The target is the probable enoyl-CoA hydratase EchA17.

Target sequence: MTAAAPAAVIERRGAIALITLNRPDVLNAVNSELSMAVGTALQEFNNDPDLRVAVITGAGRAFCAGADLRALAAGERIHAEGHDEWGFAGLVKHFVDKPVIAAVNGFALGGGTEILLACDLAVIAEDTKLGLPEVKRGLAAAAGGLLRLPRQIPLKLALEVALTGEPIDAATAARWGLVNRVAPADQVVEVALELARKIAANAPLAVHASKRVVHRASNFGSDWSDELWEMNADELRTVFRSEDAKEGPRAFAEKRAPRWQGR

Starting nanobody (VHH), numbered sequentially along the chain: QVQLVESGGGLVQPGGSLRLSCAASGFTFSDYEMNWYRQVPGQGLEWVTSISTSGSTRYADSVKGRFTVSRDNPKSTVSLQMNSLKPEDTGVYYCMAVKGDYPPERHWGQGTQVTVSS

Co-folded model of the target and the binder:
Amino acid sequence: MTAAAPAAVIERRGAIALITLNRPDVLNAVNSELSMAVGTALQEFNNDPDLRVAVITGAGRAFCAGADLRALAAGERIHAEGHDEWGFAGLVKHFVDKPVIAAVNGFALGGGTEILLACDLAVIAEDTKLGLPEVKRGLAAAAGGLLRLPRQIPLKLALEVALTGEPIDAATAARWGLVNRVAPADQVVEVALELARKIAANAPLAVHASKRVVHRASNFGSDWSDELWEMNADELRTVFRSEDAKEGPRAFAEKRAPRWQGR
Amino acid sequence: QVQLVESGGGLVQPGGSLRLSCAASGFTFSDYEMNWYRQVPGQGLEWVTSISTSGSTRYADSVKGRFTVSRDNPKSTVSLQMNSLKPEDTGVYYCMAVKGDYPPERHWGQGTQVTVSS
């Protein structure tokens, strides 16, 4: 009986927030408590000036088994109370400026795959599969899988995954560019932390703006459009006028490590 | 009728050892990943270890190096060898069988008590 255990836990690893889904007895299935805990953790992470990157992983055997179907069958909501804008798992509609890495340590079909698709980077266990099997149950992937998958892999491959409900293995996911790294299950979190440390070593304003530009570029039809290039200039203006933009070239010329101030 | 029955729990002094066993019936044992969980007093249910259908093992950090999981498919049993036991290992230990699908099929045992006390 889980009397006091939070549905998700946030831990600090230097400048990295490690967020752990913590309903391992139900394979980290998403209910309202988990959605609230994750959404709150992301908000705290994004607002904390000492945290630069988040890593999201699952406790125990699974990353996330998707929506808690027993909660849904009992008439319970699975979104965070008062925060429908955060979407599934407090995450899939919850944009933060700071990078978020999925450390997919185990089972991740359905909503677990949708959480991965909402993260900026992904590391996956070599024995884990991804997929959107909802069609096999008369349902559909409603937490962004149908929206994000065709943006991240070629259309016919996205349709095959979504329409057949058949999973793909970790090697295939890496080959298609859906994940950045594949690792043994017991090393997934450490590999994700290594990626996070590389990002955290960089100038935070530049990282945030780069994330926004990369994501927003898909809102435009042509990479030659004036509107896209105006968006690019607007997003990067603060970066080029920052103190960190002066520090970077100075540190390079002086052959020393830069000291980022985030301003 | 699916059944998982744990055995081998008991009282042991710190530093001691116990071997838990879980006997399964009512399903094709070799198709399932087998897991051990524990309910520690005052805490939630904690995953301890798993052993895949192919025999690959995973362990929680708190038990790595001290616990060893194994399975015997012909006998439909999974075992947990617990060495160098600590008071914080005290709890009810459950085996759990899972077959990865959507949603994952899960079966739980009734648990066996492990008490580590001087």

All structures and outcomes here are computed: each verdict comes from a prediction of the complex, not from an assay.

The first mutant changes Pro103 to Met in the binder's CDR3. The starting design, our initial reference, has no reliably predicted position on the target, so the proline has no known partners. Our model suggests that the substitution hinders recognition of the target. The mutant cannot be placed reliably either, leaving no contacts to explain the decline, and Pro103 stays.

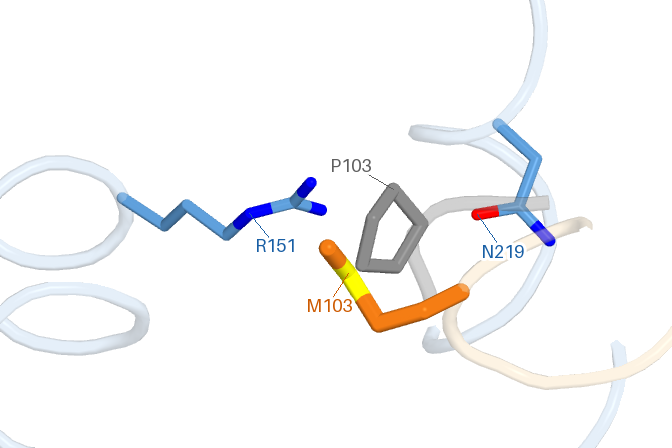
Pro103 to Met near target Arg151 and Asn219, with the old binder laid onto the new pose, the old side chain in gray, the new one in orange and target residues in blue. Dashes in these pictures mark polar contacts in a single prediction; some don't hold up in repeat predictions, and the text doesn't count them.

Next, CDR3 Arg106 goes to Ile. The arginine likewise has no contacts we can assign. This substitution likely favors complex formation, and by a large margin. The binder now takes up a defined position, with Ile106 resting against Val26 and Leu27 in a target loop. We can infer that these nonpolar residues suit a branched hydrocarbon better than a charged group that is costly to remove from water. This mutant becomes the reference.

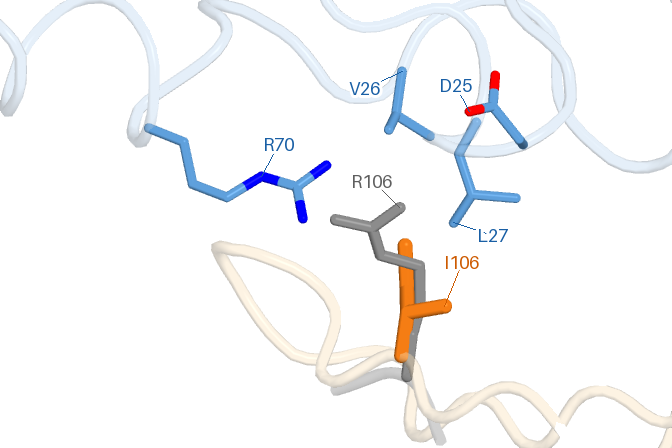
Arg106 to Ile, with target Asp25, Val26, Leu27 and Arg70.

We return to Pro103 to Met, now with Ile106 in place. Here the proline lies against the target's Leu69 and Arg137, both in helices. The prediction is a looser binder than the reference. Methionine touches the same residues, while binder Tyr37 gains a hydrogen bond to the backbone of target Arg61 and binder Tyr102 reaches target Gly110. These contacts do not explain the loss, and the proline is kept.

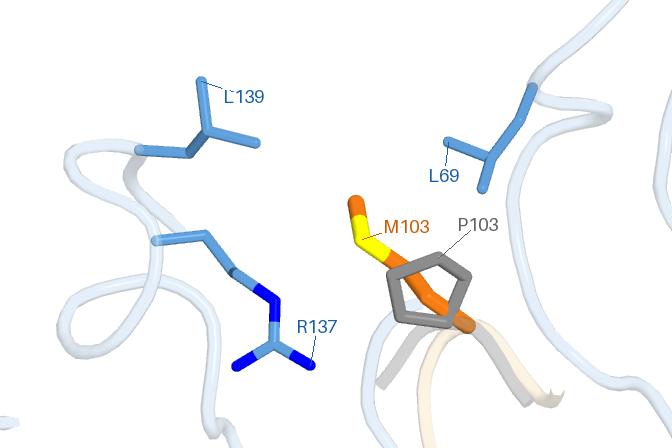
Pro103 to Met, with target Leu69, Arg137 and Leu139.

Now consider Tyr102 to Gly, also in CDR3. The tyrosine sits against the target's Pro133, Glu134 and Arg137, and its backbone forms a hydrogen bond with Arg137. Following the substitution, the modelled complex shows impaired binding. Glycine only grazes target Leu109, Pro133 and Arg137, and the backbone hydrogen bond to Arg137 now comes from binder Pro103. Removing the ring probably costs a broad contact surface that the backbone cannot replace.

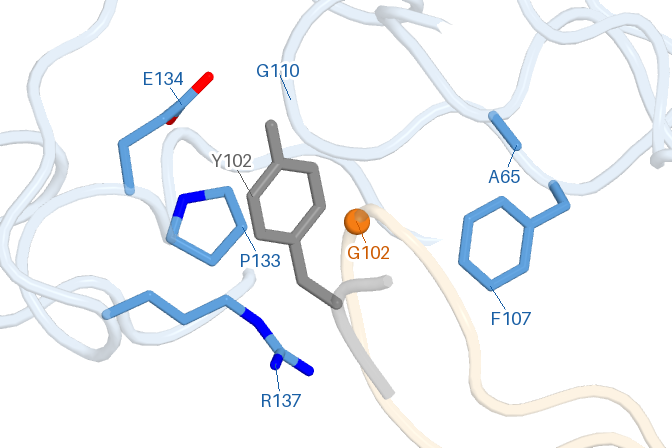
Tyr102 to Gly, with target residues including Pro133, Glu134 and Arg137.

Tyr102 to Gln is evaluated next, replacing the ring that covers this helical patch with an amide. The result is predicted to be a much looser binder than the reference. Glutamine keeps the backbone hydrogen bond to target Arg137, but its packing is limited to Pro133. The hydrogen bond alone therefore seems insufficient without the aromatic surface, although the contacts do not show why glutamine fares worse than glycine.

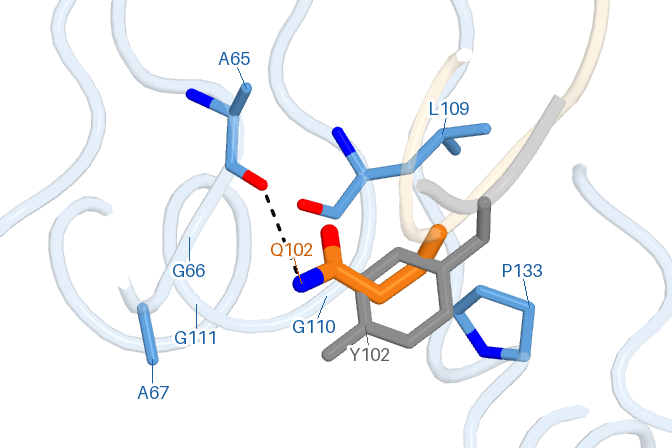
Tyr102 to Gln, with target residues including Leu109, Gly110 and Pro133.

Tyr102 to Arg puts a positive charge where the ring meets target Pro133, Glu134 and Arg137. Our model suggests that this severely hinders recognition, and it no longer places the binder with confidence. Arginine could in principle pair with Glu134, but it would also lie near the positive Arg137. The simplest reading of the Gly, Gln and Arg mutants together is that the site prefers the tyrosine ring, which the reference retains.

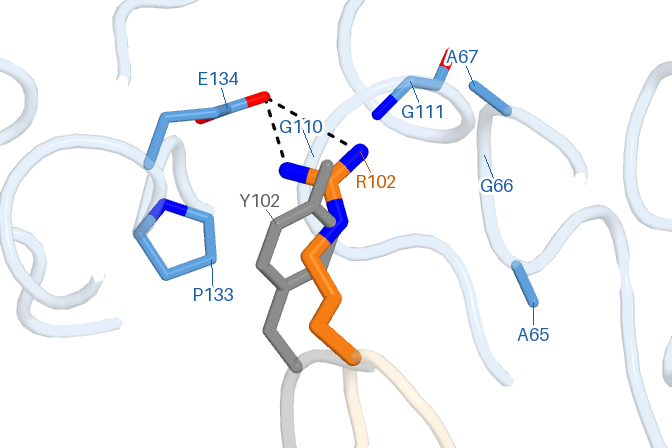
Tyr102 to Arg, with target residues including Gly110, Pro133 and Glu134.

In CDR1, Asn35 goes to Tyr. The asparagine makes only glancing contact with target Arg61. The substitution likely disfavors complex formation strongly, and no dependable arrangement of the complex emerges. Crowding by the larger ring is a plausible cause, though we have no contacts to confirm it. A lightly engaged residue need not have spare room around it. Asn35 stays.

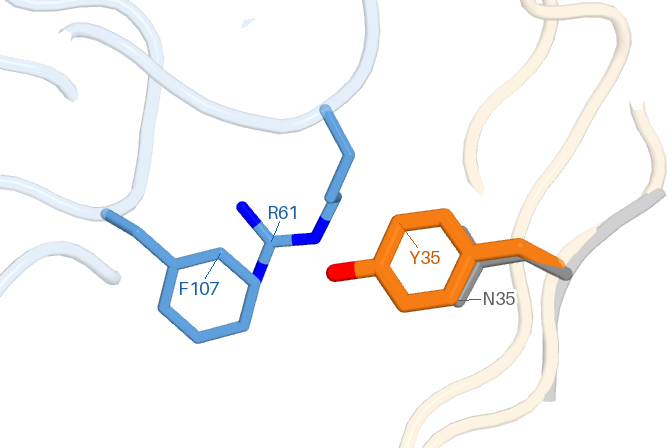
Asn35 to Tyr, with the mutant laid onto the earlier design's pose beside target Arg61 and Phe107.

In CDR2, Arg58 goes to His. The arginine forms a salt bridge with target Asp127, donates a hydrogen bond to the backbone of Asn105 and leans on Ala185, while lying close to the like charge of Arg61. The computed outcome is a far looser binder than the reference, with an uncertain position on the target. Histidine is shorter and mostly neutral, so it probably cannot supply those polar links. They appear to outweigh any repulsion from Arg61, and Arg58 is retained.

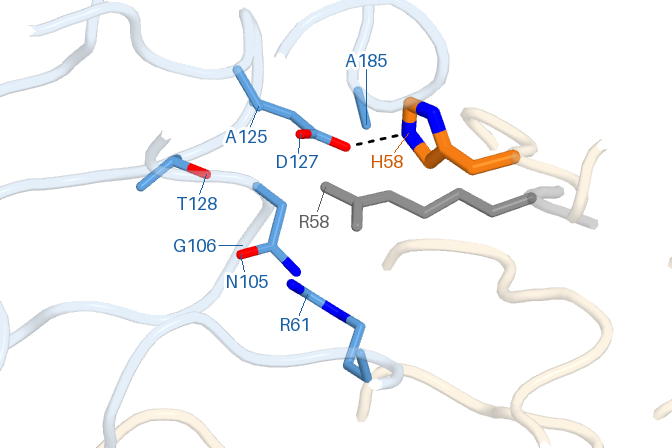
Arg58 to His, with target residues including Arg61, Asn105, Asp127 and Ala185.

Back in CDR3, Pro103 to Asp places a negative charge at the position touching target Leu69 and Arg137. Following this substitution, predicted binding is essentially unchanged. Aspartate still contacts Leu69, but the packing against Arg137 disappears, as does the backbone hydrogen bond from binder Tyr102 to that residue. No salt bridge appears in their place, so the contacts leave the tolerance unexplained. The reference keeps its proline.

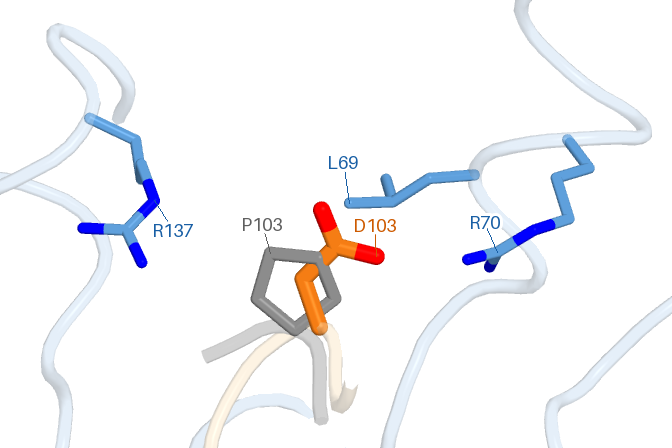
Pro103 to Asp, with target Leu69, Arg70 and Arg137.

Under evaluation now is Val98 to Trp, at a CDR3 position that rests on target Phe107. The mutant is expected to bind about as tightly as the reference. Tryptophan keeps Phe107 and extends to target Leu27 and Arg61. There seems to be room for a large ring, but the extra contact brings no clear benefit, and valine stays.

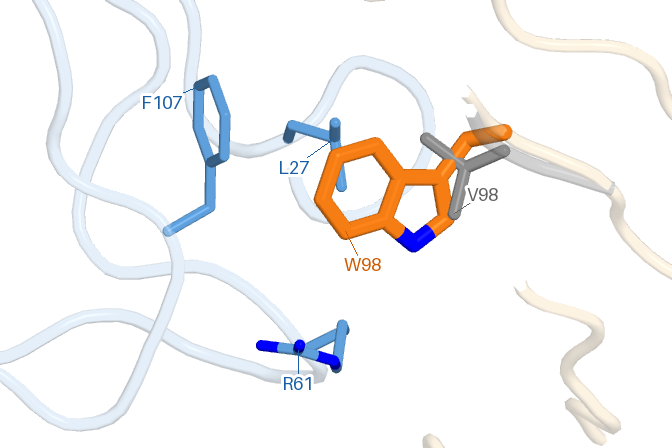
Val98 to Trp, with target Leu27, Arg61 and Phe107.

Val98 to Tyr offers target Phe107 a different ring in place of the valine. Our model suggests that this hinders recognition. Tyrosine touches the same target residues as tryptophan did. Elsewhere, binder Tyr37 gains a hydrogen bond to the backbone of target Arg61, and binder Tyr102 meets target Leu109. However, binder Arg58 loses both its hydrogen bond to target Asn105 and its contact with Ala185. Since the two rings have the same partners, this disturbance of CDR2 may be what separates them. Val98 is kept.

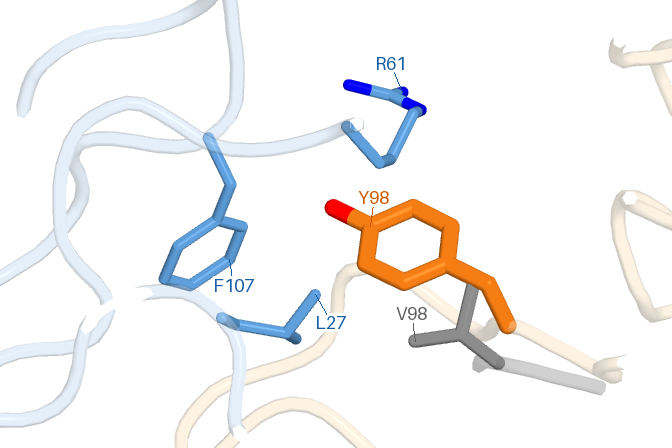
Val98 to Tyr, with target Leu27, Arg61 and Phe107.

Pro103 to Tyr brings an aromatic side chain to the proline's place against target Leu69 and Arg137. It likely disfavors complex formation to a large degree. Tyrosine retains both partners, as methionine did, so the contacts again give no explanation. Both replacements are bulkier than proline and the tolerated aspartate, and that bulk may be awkward for the loop. The reference is unchanged.

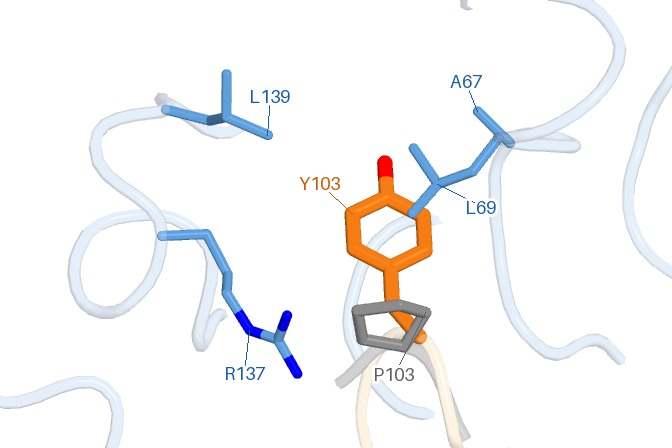
Pro103 to Tyr, with target Ala67, Leu69, Arg137 and Leu139.

One position along CDR3, Pro104 goes to Leu. This proline touches the target's Leu27 and Ala65. The prediction is a tighter binder than the reference. Leucine keeps Leu27 and trades Ala65 for Phe107. Its longer nonpolar side chain probably fills the space between the target residues already engaged by binder Ile106 and Val98, making a more continuous hydrophobic contact. This mutant, carrying Leu104 and Ile106, becomes the reference.

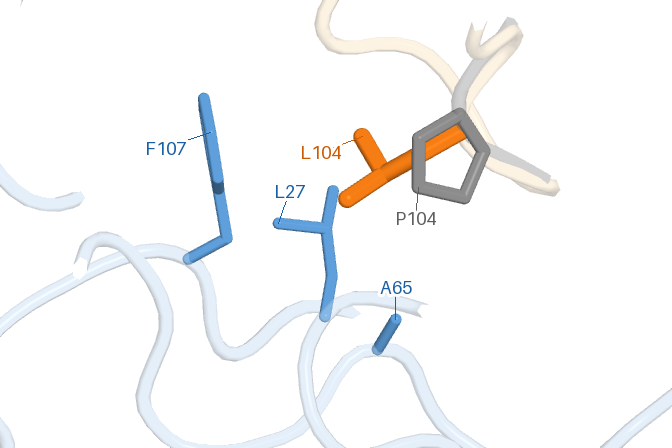
Pro104 to Leu, with target Leu27, Ala65 and Phe107.

On this background, Pro103 goes to Ser, replacing the ring that lies against target Leu69 and Arg137. Following the substitution, the modelled complex shows greatly impaired binding. Serine makes a backbone hydrogen bond to Arg137 but packs against neither residue. Binder Tyr102 loses target Glu134 and picks up Lys136, while binder Leu104 loses target Leu27. The loop appears to shift, perhaps because proline's backbone restraint is gone. That cannot be the whole story, since aspartate was tolerated, albeit with Pro104 still beside it. Pro103 stays.

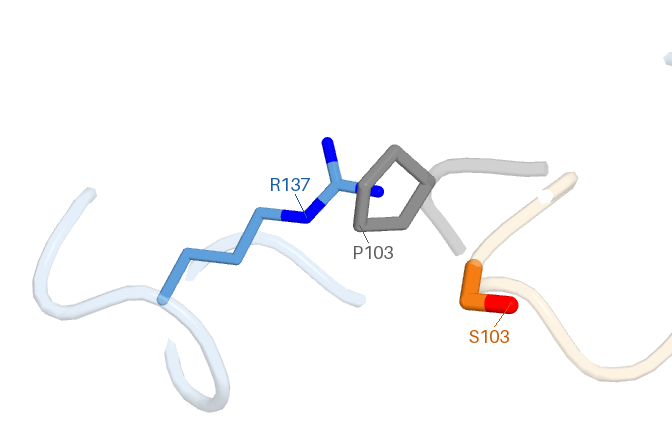
Pro103 to Ser beside target Arg137, with the old binder laid onto the new pose.

Gly100 to Phe is evaluated next, at a CDR3 position that just brushes target Leu109. The mutant is predicted to bind far more loosely than the reference. Phenylalanine settles against target Arg61 and Phe107, binder Tyr37 gains a hydrogen bond to the backbone of target Pro24, and binder Tyr102 reaches target Leu139. Meanwhile, binder Val98 loses Phe107, and binder Trp108 loses its hydrogen bond to the backbone of target Asp25. The new ring seems to displace useful contacts, and the loop may also need glycine's backbone freedom. Gly100 is retained.

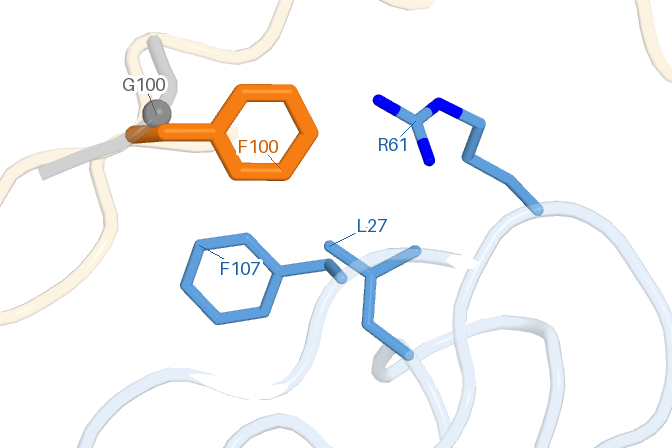
Gly100 to Phe, with target Leu27, Arg61 and Phe107.

Ile106 to Lys changes the CDR3 residue that rests on target Val26 and Leu27. Our model suggests that this severely hinders recognition, and the binder's placement becomes uncertain. Lysine thus behaves like the original arginine, supporting the inference that this nonpolar patch is poorly suited to a long, positively charged side chain. Ile106 stays.

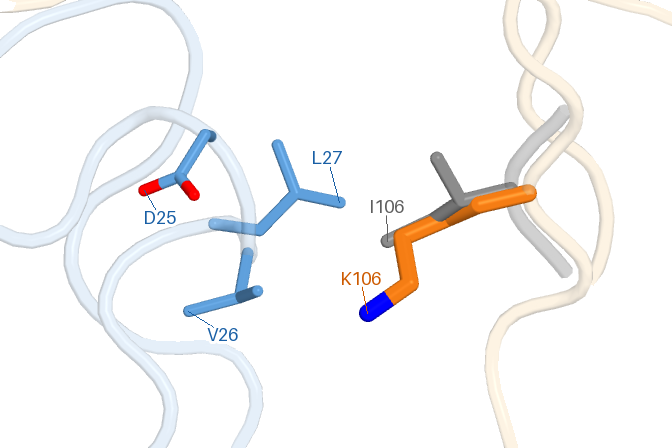
Ile106 to Lys, with target Asp25, Val26 and Leu27.

The best design overall carries two substitutions, Arg106 to Ile and Pro104 to Leu. It has a confidently modelled interface and is predicted to bind far better than the start.

Its sequence is: QVQLVESGGGLVQPGGSLRLSCAASGFTFSDYEMNWYRQVPGQGLEWVTSISTSGSTRYADSVKGRFTVSRDNPKSTVSLQMNSLKPEDTGVYYCMAVKGDYPLEIHWGQGTQVTVSS

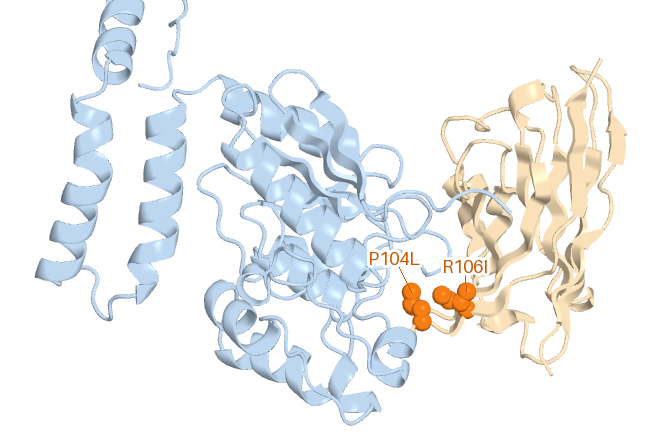
The final complex, with the target in pale blue, the binder in pale orange and the substituted side chains, Leu104 and Ile106, as orange spheres.

What does this target want from a binder? The predictions favor nonpolar CDR3 side chains over the target's Val26, Leu27 and Phe107: Ile at 106, Leu at 104 and Val at 98, where Trp is also tolerated. They favor Tyr102 against target Pro133, Glu134 and Arg137, followed by Pro103 against Leu69 and Arg137. Only Asp matched that proline, and only with Pro104 present. In CDR2, they favor Arg58, which reaches target Asp127 and the backbone of Asn105.

Other modelled contacts were never tested by substitution. Binder Glu33, Lys64 and Asp101 form salt bridges with target Arg61, Asp186 and Arg137, respectively. In the framework, Trp47 lies against target Gly60 and Arg61, and Leu45 and Trp108 against Asp25, whose backbone accepts a hydrogen bond from Trp108.

The predictions argue against a positive charge at binder position 106, Gly, Gln or Arg at 102, Met, Tyr or Ser at 103, and His at 58. They also disfavor Tyr at 35 or 98 and Phe at 100: on this target, a larger side chain that touches more surface is no guarantee of better predicted binding.